Target, an NAD(P)-binding domain-containing protein from an unclassified Ustilago (possibly a single domain of it): MSSTPLSIFVIRGHGKVALHFTRQAAARGHKIFSMIRQPEHASDLPSGPTSDSVQPVIASLEQSSVSDIASLFTKYSPNIILFSAGAGGKGGPERTKTVDEHGAIKVFDVFKLLS

Starting design, a 72-residue minibinder: MAKRRRFRAVLLVIKPEKPEDDLSEAELDAIFDRSMRGVGRAMRMMAADPEAPQQVVIANEDGKVRRFKDLQ

This is the structural model for those sequences.
């Protein structure tokens, strides 16, 4: 794999897949912008080679408009946007499925808007 | 060129085949590896052709690269 550092924006950065991905990517020298809902969750984010390797971004996919998320993508200009569908959530399988569907649609809408 | 948004990224979608909480460390490592292989392919496609559309990578489908317009 190329050794060129990438810039990765991680949506729902506090999820298990997202945390693991962030740890692995940061360890390889990539820059991570981790979108988390609550500032308190920033201490759960993995560390990388430098203090700048992993940077929290406080926002909620559910509570943000398409325009708000598009502004975040434009501001940080990542090479990669990561979305992990099916992330475990509170409220059981029915609620988790519905939240994932709405979240996925919003992410695709933002990506389409910026294309 | 300056009159339009110049956002060009790879959308990486990870859709695990089981709940996140049930994934082992080894499974998570495999997801990362597939994801980065797919991202690498997508980025090479975009680098080789400045007119190439933005790409979507879906890791749980063996890191397949799909064009964004094909997902509509």
């Amino acid at each position: 794999m190329s050794s060129t550092p990438l810039s990765i924006f991680v949506i729902r950065g506090h999820g298990k897949v997202a945390l693991h991905f962030t740890r692995q990517a940061a360890a390889r020298g990539h820059k991570i912008f981790s979108m988390i809902r609550q500032p308190e969750h920033a201490s759960d984010l993995p560390s990388g080679p430098t203090s700048d390797s992993v940077q929290p971004v406080i926002a909620s996919l559910e509570q943000s408009s398409v325009s708000d998320i598009a502004s975040l993508f434009t501001k940080y200009s990542p090479n990669i946007i990561l979305f992990s569908a099916g992330a475990g959530g509170k409220g059981g399988p029915e609620r988790t499925k519905t939240v994932d569907e709405h979240g996925a649609i919003k992410v695709f809408d933002v990506f389409k808007l910026l294309s | 060129m300056a009159k339009r948004r110049r956002f060009r990224a790879v959308l990486l979608v990870i859709k695990p085949e089981k709940p996140e909480d049930d994934l082992s460390e080894a499974e998570l490592d495999a997801i990362f590896d597939r994801s980065m292989r797919g991202v690498g392919r997508a980025m090479r496609m975009m680098a080789a052709d400045p007119e190439a559309p933005q790409q979507v990578v879906i890791a749980n489908e063996d890191g397949k690269v799909r064009r964004f317009k094909d997902l509509q």

The site centers on a target strand running from I80 to S84, with helices on either side. One side presents K16, V17, H20, F21 and Q24, and the other F73, V107, F108 and F111. The binder's first strand pairs with the target strand through backbone hydrogen bonds, while its first helix lies against the F21 side.

The structures are computed rather than measured, as is every verdict on whether an edit strengthens, weakens or maintains binding. Each trial is compared with the template, the best design so far, which at first is the starting design.

## Trial 1

Problem: What does L11F do in the binder's first strand?

Solution: It is predicted to bind about as well, so the template stays. L11 sits among the target's I81, V107, F108 and F111. Phenylalanine keeps these hydrophobic neighbors and also reaches F83, but the extra contact brings no clear benefit in this design.

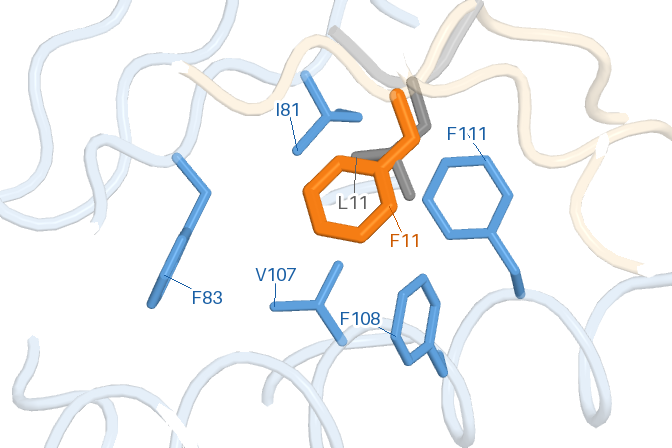
Binder edit L11F, with the old side chain in gray, the new one in orange and target residues I81, F83, V107, F108 and F111 in blue. These views use one predicted model apiece and draw its polar contacts as dashes; the discussion ignores those that don't recur across predictions.

## Trial 2

Problem: How does R5L, in the loop before that strand, affect binding?

Solution: Predicted binding is essentially unchanged, and the edit is dropped. Neither arginine nor leucine makes steady contact with the target, so the new hydrophobic group probably has nothing to bury itself against. Elsewhere, binder L12 loses target I80, and binder Q54 loses its hydrogen bond to target S115.

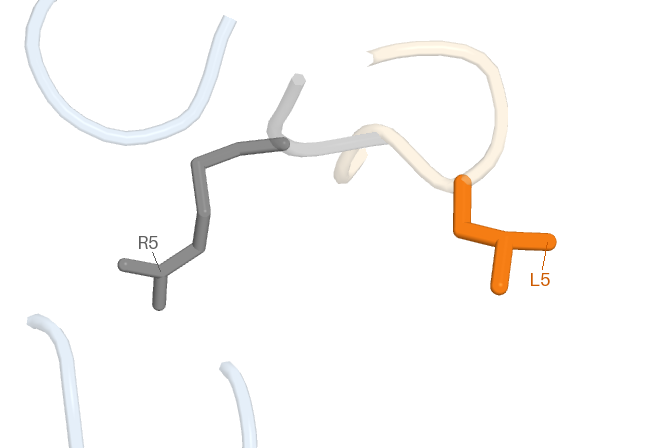
R5L, with the old binder laid onto the new pose and no target residue near enough to draw.

## Trial 3

Problem: What follows from E20F, in the loop leading to the binder's first helix?

Solution: The variant is predicted to bind much like the template, which is retained. E20 touches the target's K16, V17 and A87 and hydrogen-bonds to S84 and the K16 backbone. Phenylalanine cannot make those side-chain bonds, but it bonds to K16 through its own backbone and rests against K16, V17, S84, A85 and G86. The new packing may offset the lost polar interactions.

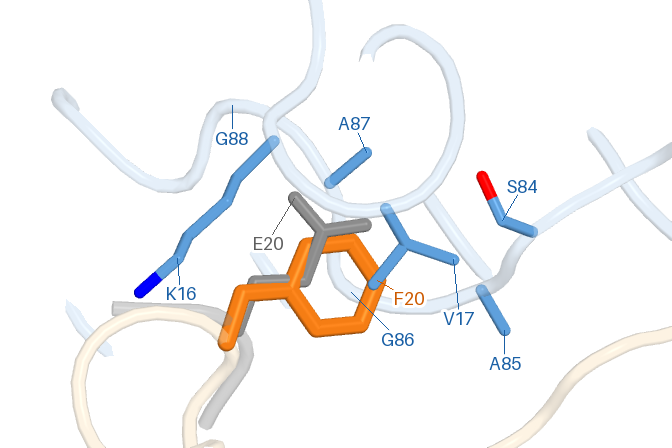
E20F beside target K16, V17 and the stretch from S84 to G88.

## Trial 4

Problem: Does R8Y, in the first strand, make a difference?

Solution: No real difference is predicted, and R8 stays. Both side chains only graze target P78, which suggests that the aromatic ring has little surface to work with.

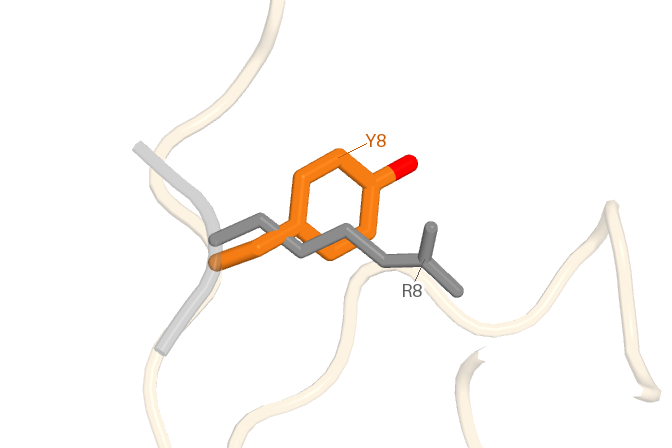
R8Y, with no target residue close enough to appear.

## Trial 5

Problem: What happens with the conservative loop edit R5K?

Solution: Binding is predicted to hold level, and the template stands. Lysine preserves the positive charge and, like arginine and leucine, finds no consistent partner on the target.

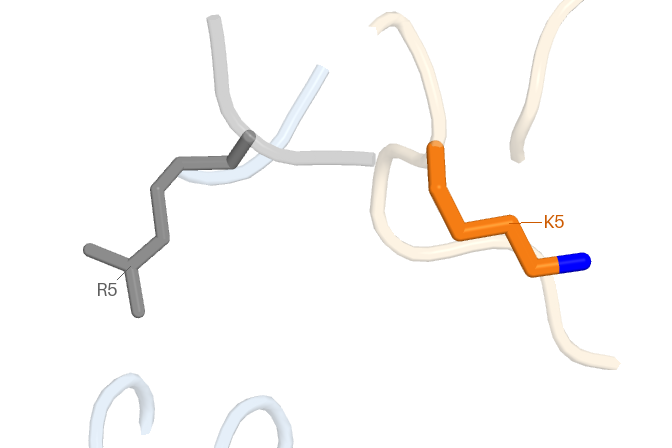
R5K, with the old binder overlaid on the new pose and no target residue within drawing range.

## Trial 6

Problem: How does the first strand respond to L12I?

Solution: The design is predicted to bind about the same, so L12 remains. Both isomers nestle against the target's F21, I80 and L82 and keep the backbone hydrogen bonds to I81 and F83. This hydrophobic spot appears to accept either branching pattern.

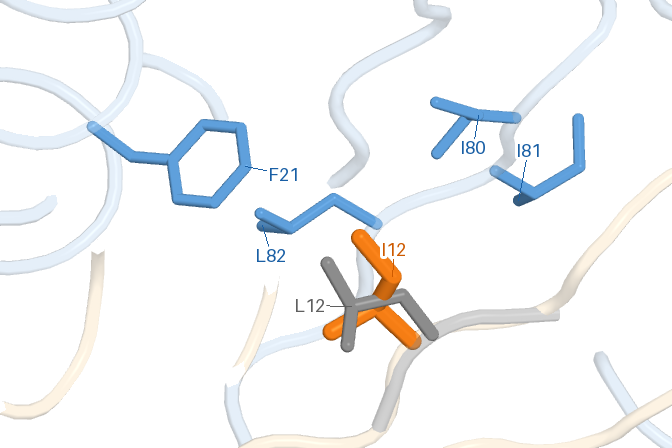
L12I among target F21, I80, I81 and L82.

## Trial 7

Problem: What is the effect of L23S, just before the first helix?

Solution: The prediction is neutral, and the edit is set aside. The backbone of L23 hydrogen-bonds to target K16, whereas serine only brushes that residue. Binder D21 also loses its backbone bond to K16, so these loop bonds seem to be dispensable.

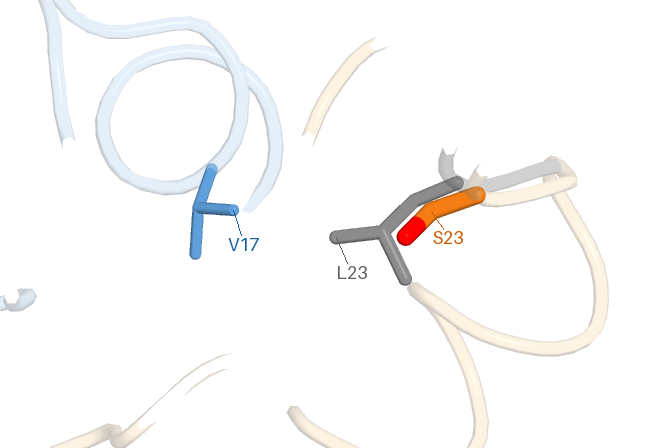
L23S near target V17.

## Trial 8

Problem: How does I14L fare at the end of the first strand?

Solution: It is predicted to bind comparably, leaving the template as it is. Isoleucine contacts the target's V17, F21, L82 and S84, and leucine retains only L82 and S84. The backbone bonds to F83 and A85 survive, which may be why the reduced packing is tolerated.

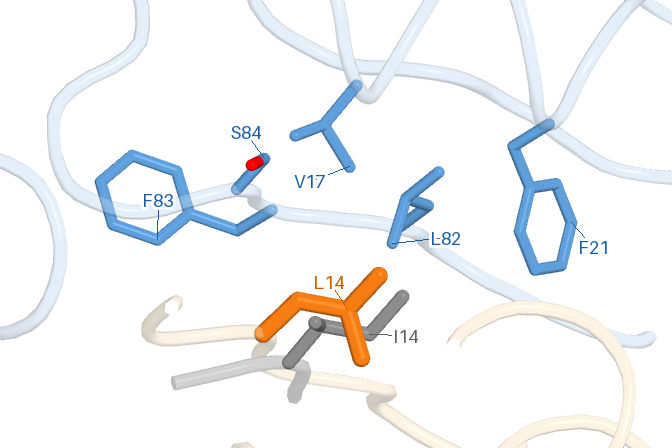
I14L with target V17, F21, L82, F83 and S84.

## Trial 9

Problem: What does A9V do in the first strand?

Solution: This design is predicted to bind better and becomes the template. Alanine touches only target N79, while valine extends to I80, I81 and F111 as well. Its branched, nonpolar side chain suits a strand and probably fills space that alanine leaves empty.

The surroundings adjust too. Binder V56 now meets target F111 in place of binder Q54, while binder F7 and L12 lose target I81 and I80, respectively.

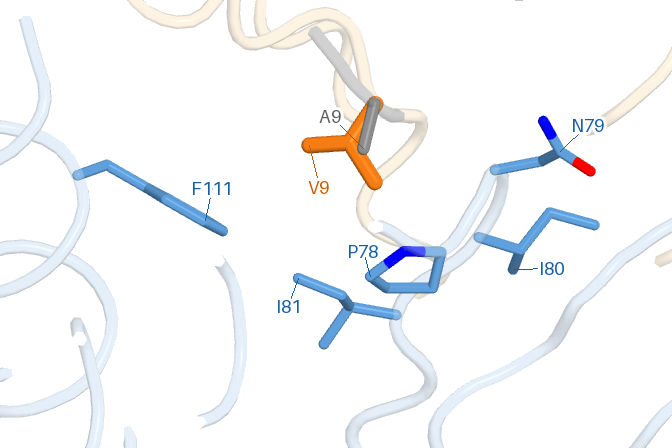
A9V against target P78, N79, I80, I81 and F111.

## Trial 10

Problem: With V9 in place, what comes of R4L, near the binder's N-terminus?

Solution: It is predicted to bind worse, so R4 is kept. Arginine only skims target S115, and leucine only skims L114. Elsewhere, binder F7 loses target F111, and binder E20 loses a hydrogen bond to the backbone of target V17. The edit may act indirectly, since its own faint contacts do not explain the decline.

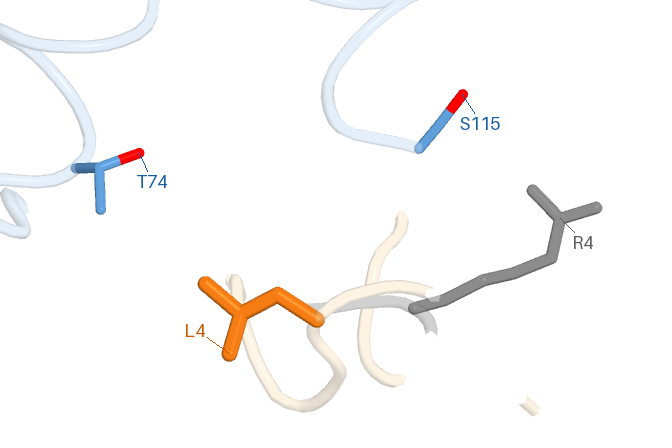
R4L near target T74 and S115.

## Trial 11

Problem: What happens when L28N puts a polar residue in the first helix?

Solution: Predicted binding barely moves, and the template is unchanged. Leucine lies against the target's K16, V17 and H20, but asparagine keeps only H20. Binder D21 and L23 give up their backbone bonds to K16, while D21 forms a salt bridge with it, possibly compensating for the losses.

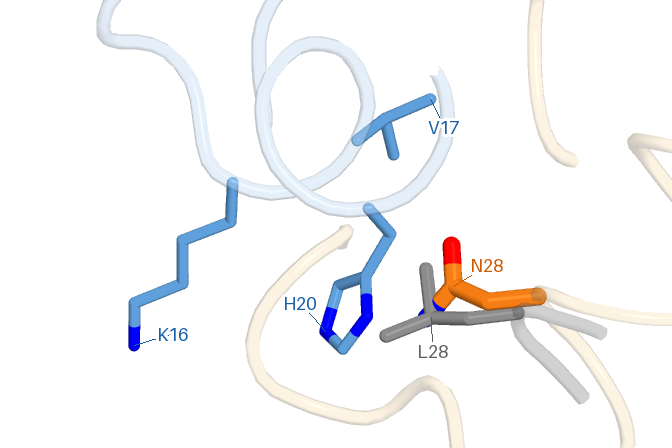
L28N facing target K16, V17 and H20.

## Trial 12

Problem: How does F32L, a turn further along that helix, compare?

Solution: It is predicted to bind similarly and is not carried forward. Phenylalanine spans the target's F21, Q24, A25 and R28, whereas leucine covers just F21 and Q24. Binder M43 gains target I80, and binder I14 loses target F21. An aliphatic side chain seems sufficient at position 32.

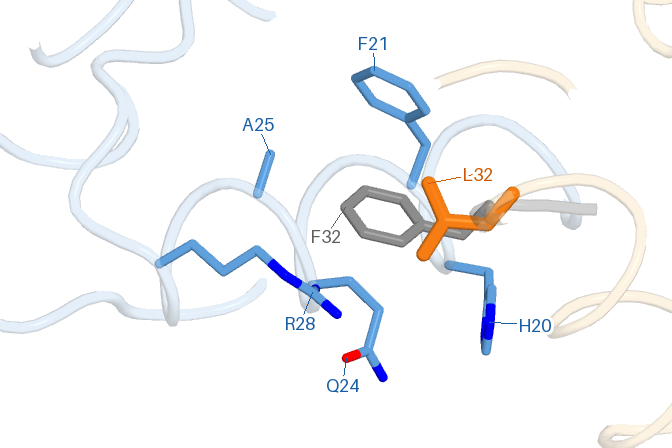
F32L alongside target H20, F21, Q24, A25 and R28.

## Trial 13

Problem: What does L11F do on the template that carries V9?

Solution: Here it is predicted to bind better, making A9V/L11F the template. As in trial 1, phenylalanine adds target F83 to leucine's contacts with I81, V107, F108 and F111, placing its ring in an aromatic-rich pocket.

The contacts alone do not explain why the same edit was neutral before. Positions 9 and 11 lie on the same face of the strand and both adjoin target I81, so valine may help the ring fit more snugly.

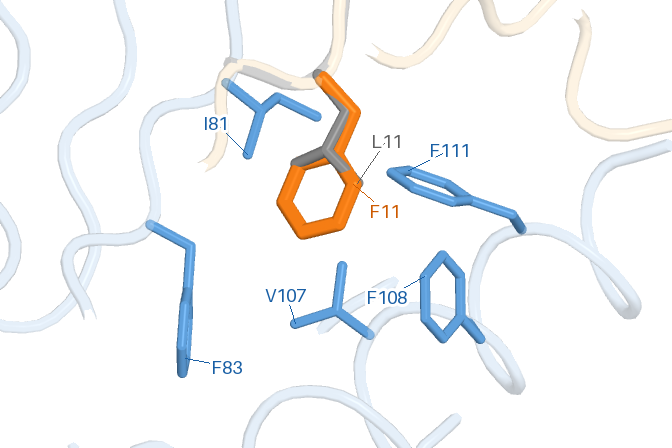
L11F on the V9 template, surrounded by target I81, F83, V107, F108 and F111.

## Trial 14

Problem: What is the result of V13L, further along the same strand?

Solution: No appreciable change is predicted, and V13 stays. Valine scarcely reaches target F83, while leucine makes fuller contact. That gain may be cancelled nearby, where binder I14 trades target F21 for S84 and binder K15 loses target A85.

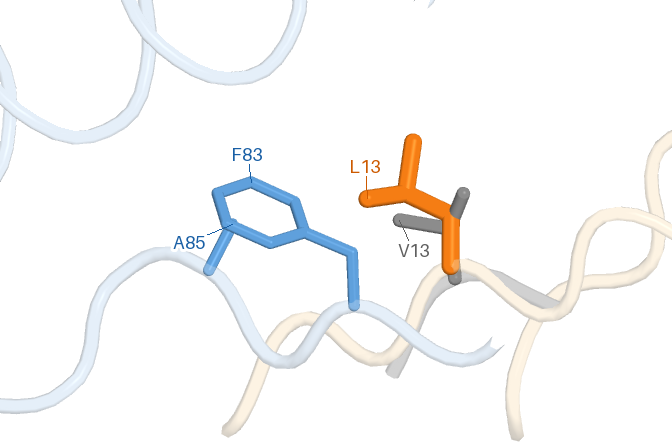
V13L next to target F83 and A85.

## Trial 15

Problem: How does F68I, in the binder's C-terminal loop, affect the design?

Solution: The variant is predicted to bind worse and is discarded. Phenylalanine covers the target's F108, F111 and K112, but isoleucine reaches only F108. Binder R5 also loses the contact with target T74 that it has in this template. Although isoleucine is hydrophobic, it probably lacks the reach and flat face needed to cover this helix surface.

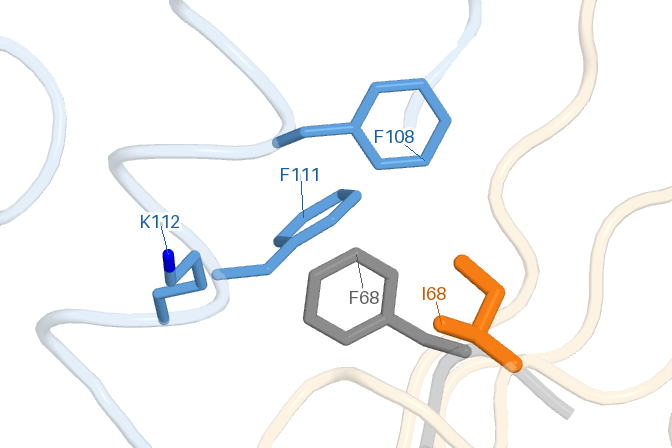
F68I opposite target F108, F111 and K112.

## Trial 16

Problem: What happens with F11W, a larger ring in the first strand?

Solution: It is predicted to bind worse, so F11 remains. Tryptophan keeps the target's I81, V107 and F111, but exchanges F83 and F108 for F73 and V110. Binder F7 loses target F73 and F111, and binder R5 loses target T74. The bulkier ring appears to sit differently and crowd out its neighbors, a cost that new hydrogen bonds elsewhere do not seem to repay.

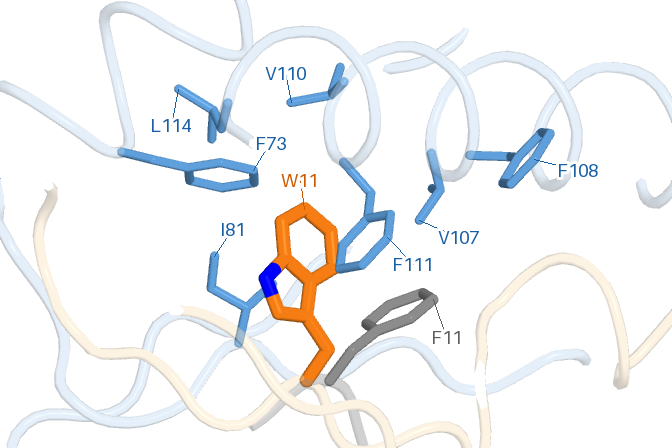
F11W amid target F73, I81, V107, F108, V110, F111 and L114.

## Trial 17

Problem: What does R5Y do in the N-terminal loop?

Solution: It is predicted to bind about equally well, and the template is kept. Arginine rests against target T74, and tyrosine contacts both T74 and L114. Given the neutral results for leucine and lysine on the earlier template, this peripheral position seems largely indifferent to side-chain type.

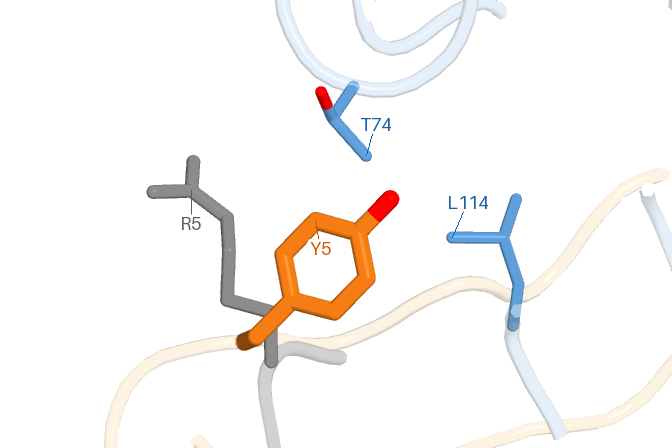
R5Y beside target T74 and L114.

## The final design

The best design overall carries A9V/L11F: MAKRRRFRVVFLVIKPEKPEDDLSEAELDAIFDRSMRGVGRAMRMMAADPEAPQQVVIANEDGKVRRFKDLQ

It is predicted to bind far better than the starting design, and its interface is modelled with confidence.

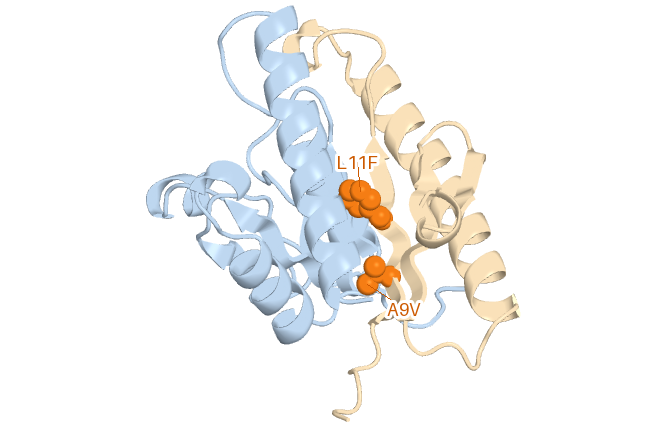
The whole final complex, with the target in pale blue, the binder in pale orange and the changed side chains, V9 and F11, as orange spheres.

## What this target wants

The predictions favor a binder strand that pairs with the target's N79 to A85 stretch, using the backbones of binder V10, L12 and I14. The gains come on the face turned toward target I81 and F111. There, position 9 prefers valine to alanine, and with valine present, position 11 prefers phenylalanine to leucine or tryptophan. Binder F68 covers target F108, F111 and K112 and does better than isoleucine. Binder F7, never edited, completes this hydrophobic cluster.

The side around target F21 is more forgiving in the models. Leucine or isoleucine serves at binder positions 12 and 14, and phenylalanine or leucine at 32. Positions 20, 23 and 28 each tolerate a change in polarity. Binder E25 and D29 supply hydrogen bonds to target H20, though their importance is untested.

The predictions argue against overfilling position 11, replacing the ring at 68 with isoleucine, or exchanging R4 for leucine. They also show no benefit from the hydrophobic or aromatic residues tried at positions 5 and 8, on the fringe of the site.